Client: My target is the cold shock-like protein CspA from Bordetella parapertussis: METGVVKWFNAEKGYGFITPEAGGKDLFAHFSEIQANGFKSLEENQRVSFVTAMGPKGPQATKIQIL

My starting binder is this nanobody: EVQLVESGGGVVQPGGSLRLSCAASGFTFSDKAMHWVRQAPGKGPEWVSSIYTFGGGTLYADSVKGRFTISRDNSKNTLYLQMNSLRPEDTALYYCARTARIPRGGGRGPVRLEYSSQGTLVTVSS

This is the structural model for those sequences.
């Protein structure tokens, strides 16, 4: 499990990027990976936990939880 | 002026099907994620389903997964909800909604759902 901060998230398109606190490249974040009830979205500067996994377009954040 | 007008509700027996429509005007429909919300008698609003603008992505509440299908036709500015295998607990007033952001000084406010007061009534009873 890793932590990071939401860089930006487009609520209309359902995707954005997370900046890992441990460093490295920003990670793609898709709405389907958000562990929340109801409509799934993230806000800029939210702190999150996640697991890095390889997605179709490179590394992405999975199992995203808002902290 | 933003308008969302729901239709397609009615009375149906358990196990039946209905297709709801939501006609949208007053905004660029293709730029907005769209949603269905329902309110059963004596209960608060319950989110049902969402459809995003990119990649055709959809989300469903656990209570309706596998039974309901959200879709949109951007050429007709219309949102749909196909409801199959209906149950008495699906009885509710159904509203369509769009994603909205509450303005804040100098920045972006929180994301919320904006929906009309009209809705379309679905009654599932024998």
């Amino acid at each position: 499990m890793e932590t990071g901060v939401v860089k930006w998230f487009n609520a209309e398109k359902g995707y954005g990027f997370i900046t890992p606190e441990a460093g490295g490249k920003d990670l793609f974040a898709h709405f389907s990976e958000i562990q929340a009830n109801g409509f799934k979205s993230l806000e800029e500067n939210q702190r999150v936990s996640f697991v890095t996994a390889m997605g179709p377009k490179g590394p992405q954040a999975t199992k995203i939880q808002i902290l | 002026e933003v308008q969302l007008v729901e239709s397609g509700g009615g009375v149906v027996q358990p196990g039946g099907s209905l297709r709801l429509s939501c006609a949208a005007s007053g905004f660029t429909f293709s730029d907005k994620a769209m949603h269905w919300v329902r309110q059963a008698p004596g209960k608060g609003p319950e989110w049902v389903s969402s459809i995003y603008t990119f990649g055709g992505g959809t989300l469903y509440a656990d209570s309706v997964k596998g039974r309901f299908t959200i879709s949109r036709d951007n050429s007709k500015n219309t949102l749909y909800l196909q409801m199959n295998s209906l149950r008495p607990e699906d009885t509710a007033l159904y509203y369509c909604a769009r994603t909205a952001r509450i303005p804040r000084g100098g920045g972006r406010g929180p994301v919320r759902l904006e929906y009309s007061s009209q809705g379309t009534l679905v009654t599932v009873s024998s």

Where does it sit?

Consultant: On a site made mostly of loops. The target offers a stretch from Ala11 to Tyr15, an aromatic patch of Phe31 and Phe39, and acidic Glu43 and Glu44. Every structure and binding effect we discuss is computed, not measured. Numbering is sequential along each chain and follows no antibody scheme.

Client: The binder's Arg101, in CDR3, and Arg108 form salt bridges with target Glu43 and Glu44. Would p.Arg101Asn/p.Arg108Tyr leave it binding any differently?

Consultant: No, essentially no differently, as predicted, so the start stays. The pose is uncertain, leaving the new contacts unknown.

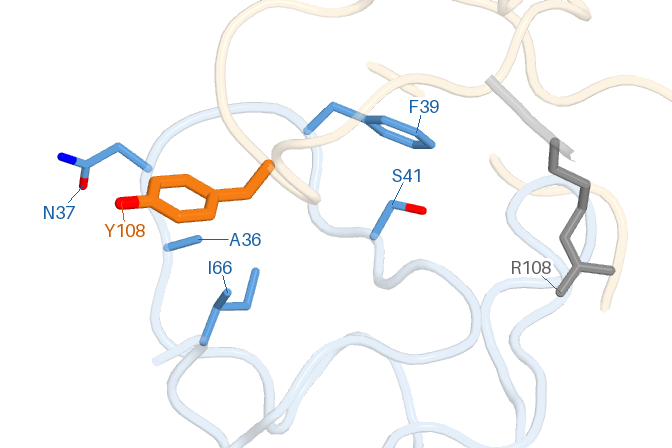
Replacement p.Arg108Tyr near target Asn37, Phe39 and Ser41, with the old binder overlaid on the new pose (old side chain gray, new orange, target residues blue). In every panel, a dashed line is a polar contact in that particular model; the text follows the consensus of the predictions, so the two can differ.

Client: In CDR2, Phe54 rests against target Lys13 and Tyr15, and Leu59 against Phe31 and Lys40. Does p.Phe54Tyr/p.Leu59Gln bind more tightly?

Consultant: No, predicted binding is essentially unchanged, and neither replacement is kept. Gln59 adds a hydrogen bond to the target's Lys40 backbone, but Tyr54 leaves Tyr15 and the bridge to Glu43 disappears. Gains and losses may cancel.

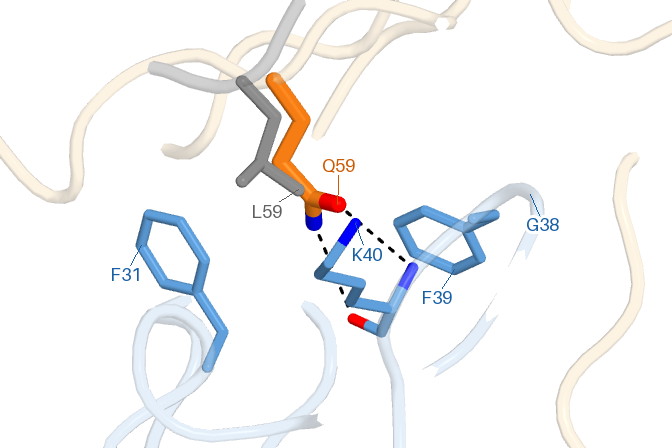
Replacement p.Leu59Gln with target Phe31, Phe39 and Lys40.

Client: Lys32 in CDR1 pairs with target Glu12, and Arg101 with Glu43, while binder Gly57 and Gly109 graze Phe31 and Glu43. Does p.Lys32Ser/p.Gly57Ala/p.Arg101Tyr/p.Gly109Thr strengthen the hold?

Consultant: No, modelled binding gets weaker, so the set is dropped. With four replacements and no dependable pose, the cause is unclear.

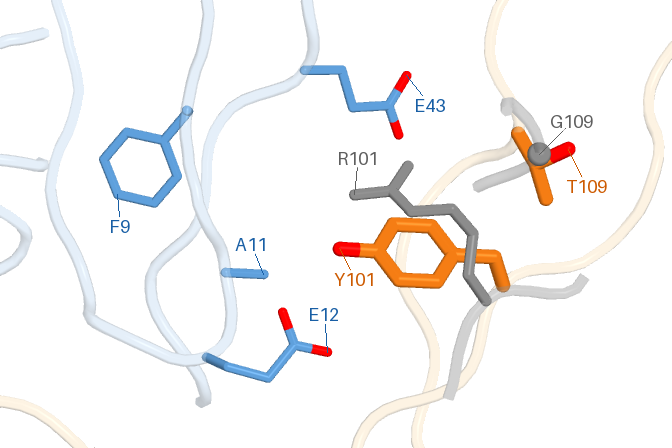
Replacements p.Arg101Tyr/p.Gly109Thr with target Phe9, Ala11, Glu12 and Glu43.

Client: Binder Phe54 lies against target Lys13 and Tyr15, and Pro110 just reaches Glu43. Is binding enhanced by p.Phe54Tyr/p.Pro110Lys?

Consultant: No, it is computed to be essentially unaltered, and the start remains. Tyr54 keeps both neighbours and Lys110 settles against Glu43, perhaps offset by binder Arg101 losing its salt bridge and Tyr52 its contact with target Phe39.

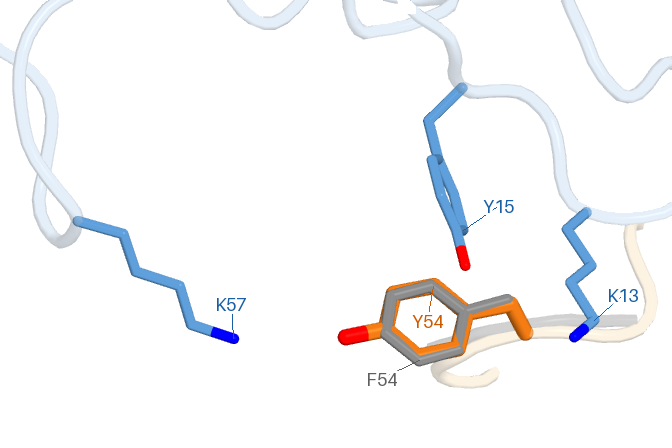
Replacement p.Phe54Tyr with target Lys13, Tyr15 and Lys57.

Client: His35 in CDR1 contacts target Phe39. Tyr52 in CDR2 nestles among target Lys13, Gly14, Phe31 and Phe39 and hydrogen-bonds to the Lys40 backbone. Good or bad for binding: p.His35Met/p.Tyr52Leu?

Consultant: Very bad, by prediction, so it is discarded. No reliable pose emerges. Leucine has neither tyrosine's broad ring nor its hydroxyl, a plausible cost, though Met35 may contribute.

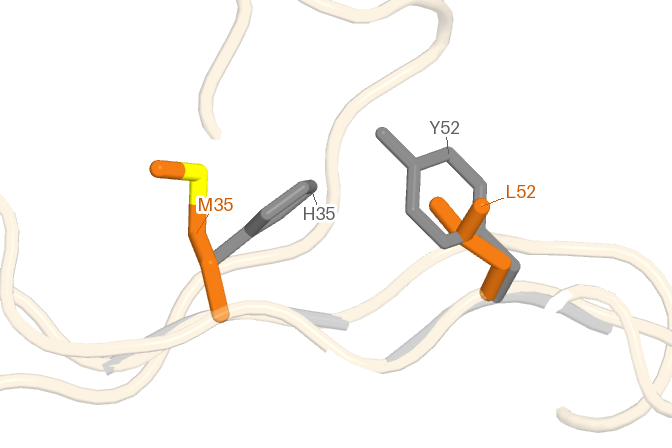
Replacements p.His35Met/p.Tyr52Leu, with the old binder overlaid on the new pose and no target residue near enough to draw.

Client: Asp31 in CDR1 brushes target Glu12, while Thr53 in CDR2 presses against it and hydrogen-bonds to its backbone. Would p.Asp31Lys/p.Thr53His bind any differently?

Consultant: Yes, more weakly in the prediction, and it is not kept. The placement is doubtful, but histidine may be too bulky where the two backbones meet.

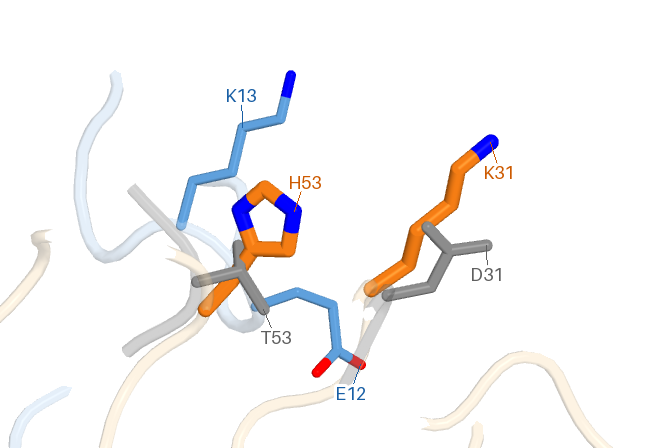
Replacements p.Asp31Lys/p.Thr53His with target Glu12 and Lys13.

Client: Back to binder His35 and Tyr52, which share target Phe39. Does p.His35Leu/p.Tyr52Ile bind more tightly than the start?

Consultant: No; predicted binding is far weaker, so both are dropped. The geometry is unresolved. Two aliphatic pairs now fare alike, suggesting that hydrophobicity alone cannot replace the rings' shape and hydrogen bonding.

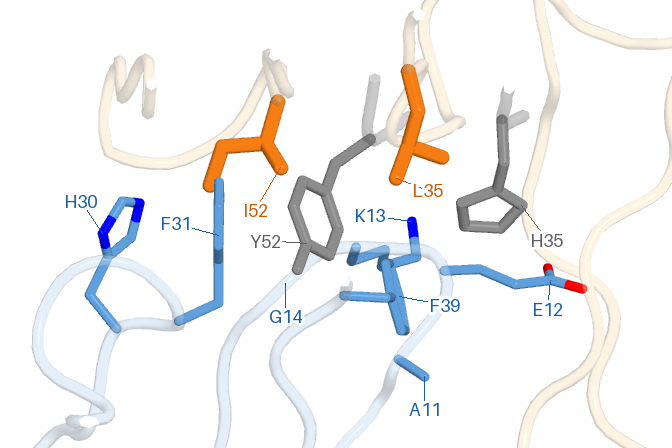
Replacements p.His35Leu/p.Tyr52Ile with target Lys13, Gly14, Phe31 and Phe39.

Client: In CDR2, Thr53 holds the target's Glu12 backbone and Gly57 skims Phe31. Does p.Thr53Tyr/p.Gly57Leu strengthen the hold?

Consultant: No, computed binding gets much weaker, and the start stands. There is no trustworthy structure, but both residues grow considerably, so crowding is plausible.

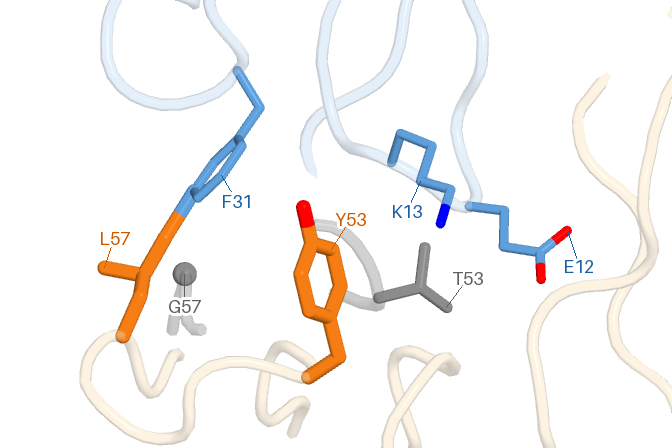
Replacements p.Thr53Tyr/p.Gly57Leu with target Glu12, Lys13 and Phe31.

Client: Binder Arg101 bridges to target Glu43, which Gly109 lightly touches. Is binding enhanced by p.Arg101Glu/p.Gly109Asn?

Consultant: No, essentially unaltered in the model, so neither carries forward. Neither new residue keeps a steady contact, while binder Arg104 picks up a salt bridge with target Glu44. The Arg101 bridge seems dispensable, perhaps because another arginine compensates.

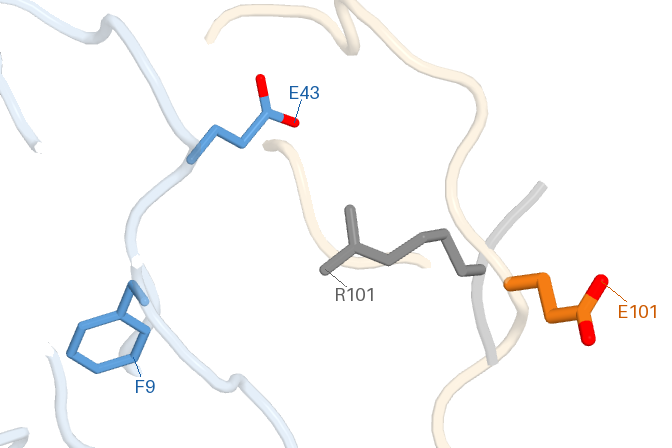
Replacement p.Arg101Glu with target Phe9 and Glu43.

Client: Binder Thr53 grips target Glu12, and Leu59 leans on Phe31 and Lys40. Good or bad: p.Thr53Lys/p.Leu59Gln?

Consultant: Bad for predicted binding, and set aside. The contacts cannot be read reliably. Gln59 is tolerated in the second step, so suspicion falls on the long lysine at 53, though nothing isolates it.

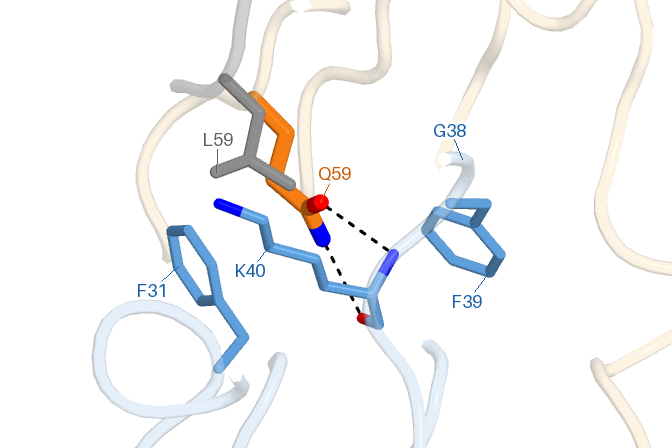
Replacement p.Leu59Gln with target Phe31, Gly38, Phe39 and Lys40.

Client: In CDR1, Lys32 pairs with target Glu12 and His35 meets Phe39. Would p.Lys32Arg/p.His35Met change binding?

Consultant: Yes, it is expected to weaken, so the start is still the best design so far. The pose is unsettled. Arginine preserves the charge, and each variant lacking His35 has fared worse, hinting that the histidine matters.

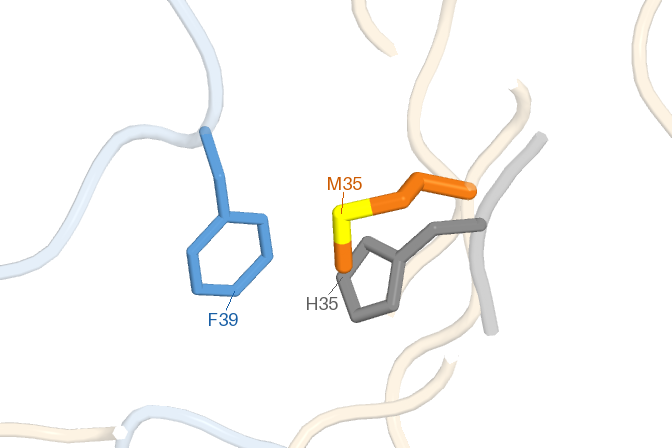
Replacement p.His35Met with target Phe39.

Client: Binder Lys32 and Arg101 form salt bridges with target Glu12 and Glu43. Does p.Lys32Ser/p.Arg101Tyr bind more tightly?

Consultant: Yes, it is predicted to bind more tightly, and becomes the best design so far. Ser32 only grazes Glu12, and Tyr101 lies against target Ala11. A ring covering that small nonpolar residue may be worth more than salt bridges that compete with water, though neither replacement earns sole credit. The same pair appears in the third step, which points to Ala57, Thr109 or both as the trouble there.

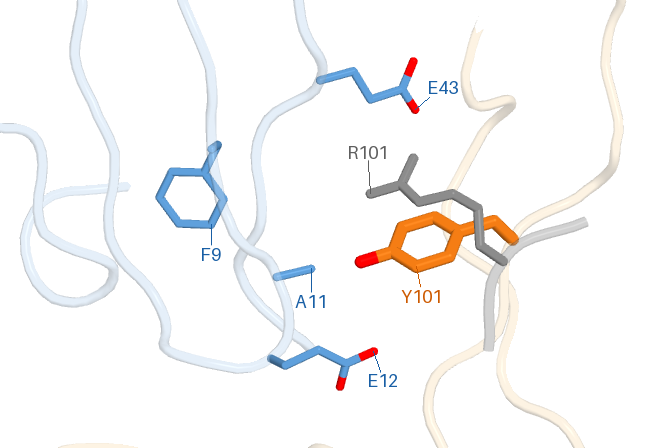
Replacement p.Arg101Tyr with target Phe9, Ala11, Glu12 and Glu43.

Client: In this design, Leu59 contacts target Phe31, Phe39 and Lys40, and Arg108 hydrogen-bonds to the target's Phe9 backbone. Does p.Leu59Tyr/p.Arg108Trp strengthen the hold?

Consultant: No, modelled binding gets far weaker, so neither stays. Without a credible pose I can only infer that tyrosine crowds the aromatic patch, or that tryptophan forfeits the hydrogen bond.

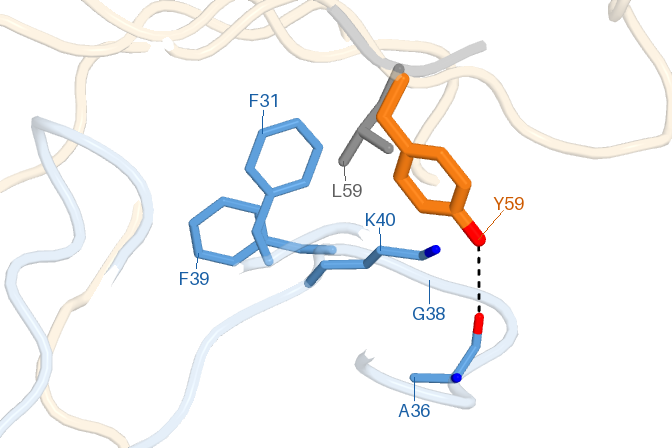
Replacement p.Leu59Tyr with target Phe31, Phe39 and Lys40.

Client: Binder Pro110 brushes target Glu43, and Val111 sits against Phe39. Is binding enhanced by p.Pro110Arg/p.Val111Ser?

Consultant: No, it is greatly diminished in the prediction, and the pair is dropped. The arrangement is uncertain. Serine may strip nonpolar cover from Phe39, and arginine may reshape the binder's loop.

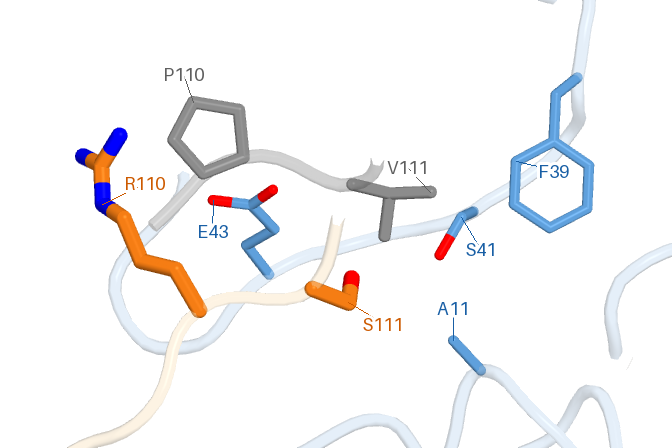
Replacements p.Pro110Arg/p.Val111Ser with target Ala11, Phe39, Ser41 and Glu43.

Client: Binder Phe54 still rests on target Lys13 and Tyr15, while Leu113 now has no lasting contact. Good or bad: p.Phe54Tyr/p.Leu113Ile?

Consultant: Good, though the predicted gain is slight, and both carry forward. Tyr54 keeps the same partners and Ile113 just reaches target Phe39. These contacts do little to explain the gain.

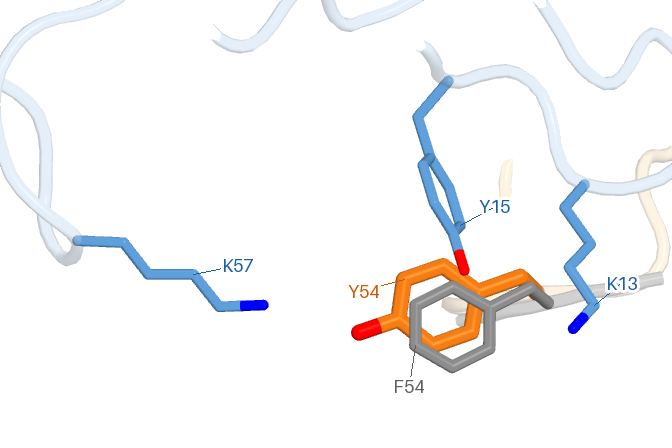
Replacement p.Phe54Tyr with target Lys13, Tyr15 and Lys57.

Client: Ala33 in CDR1 touches target Glu12 and Phe39, and both its backbone and binder Tyr101 hydrogen-bond to Glu12. Binder Leu59 covers Phe31, Phe39 and Lys40, and Val111 meets Phe39. Would p.Ala33Tyr/p.Leu59Phe/p.Tyr101Lys/p.Val111Gln bind differently from the best design so far?

Consultant: Yes, far more weakly as computed, so all are discarded. No clear pose results. Rings at 33 and 59 may overfill the space around Phe39, but any of the four could contribute.

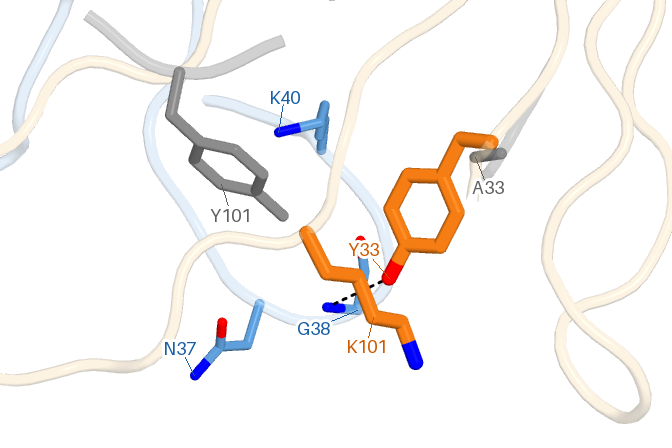
Replacements p.Ala33Tyr/p.Tyr101Lys with target Asn37, Gly38 and Lys40, the old binder overlaid on the new pose.

Client: Gly55 in CDR2, Ile102 in CDR3 and Gly109 make no stable contact, while Pro110 now rests on target Glu43. Does p.Gly55Glu/p.Ile102Val/p.Gly109Thr/p.Pro110Gly bind more tightly?

Consultant: Yes, predicted binding is tighter, and all four are kept. Target Lys57 gains a salt bridge from Glu55 and a hydrogen bond from Tyr54. Val102 has no steady partner, and Thr109 and Gly110 only skim Glu43, while binder Arg104 and Val111 gain contacts with Glu43 and Ala11. Engaging Lys57 is a plausible reason, but a more flexible loop may help too.

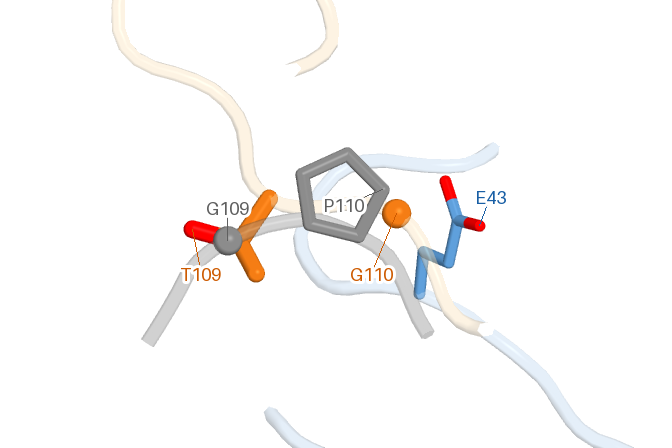
Replacements p.Gly109Thr/p.Pro110Gly with target Glu43.

Client: Which design is best overall?

Consultant: The one carrying p.Lys32Ser/p.Phe54Tyr/p.Gly55Glu/p.Arg101Tyr/p.Ile102Val/p.Gly109Thr/p.Pro110Gly/p.Leu113Ile. Its predicted binding is far better than the start's, with moderate confidence in the interface.

Its sequence is: EVQLVESGGGVVQPGGSLRLSCAASGFTFSDSAMHWVRQAPGKGPEWVSSIYTYEGGTLYADSVKGRFTISRDNSKNTLYLQMNSLRPEDTALYYCARTAYVPRGGGRTGVRIEYSSQGTLVTVSS

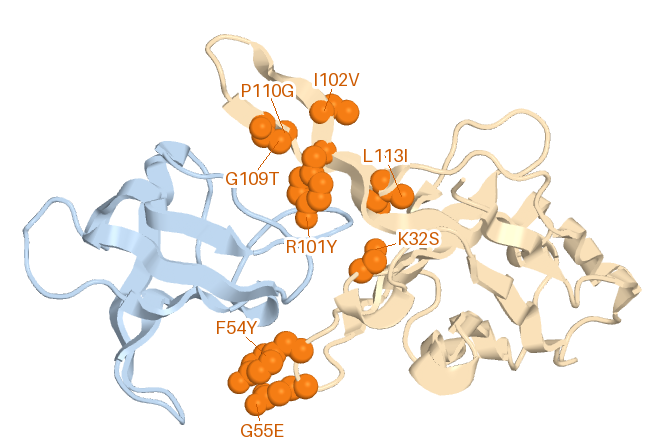
The whole final complex, target pale blue and binder pale orange, with side chains that differ from the start as orange spheres.

Client: So what does this target want from a binder?

Consultant: The predictions favor a closely fitted cover for target Phe31 and Phe39: rings at binder His35, Tyr52 and framework Trp47, small Ser50, and aliphatic Leu59, Val111 and Ile113. At target Glu12 they favor compact Ala33 and Thr53, which make backbone hydrogen bonds, and Tyr101, which also covers Ala11. Around these, binder Tyr54 lies on Lys13 and Tyr15, acidic Glu55 meets Lys57, and basic Arg104 meets Glu43. The starting salt bridges appear replaceable.

They disfavor variants with aliphatic residues at binder positions 35 and 52, extra bulk at 33, 53 or 57, rings at 59, or polar residues at 111. Every step combines replacements, so each of these preferences is an inference.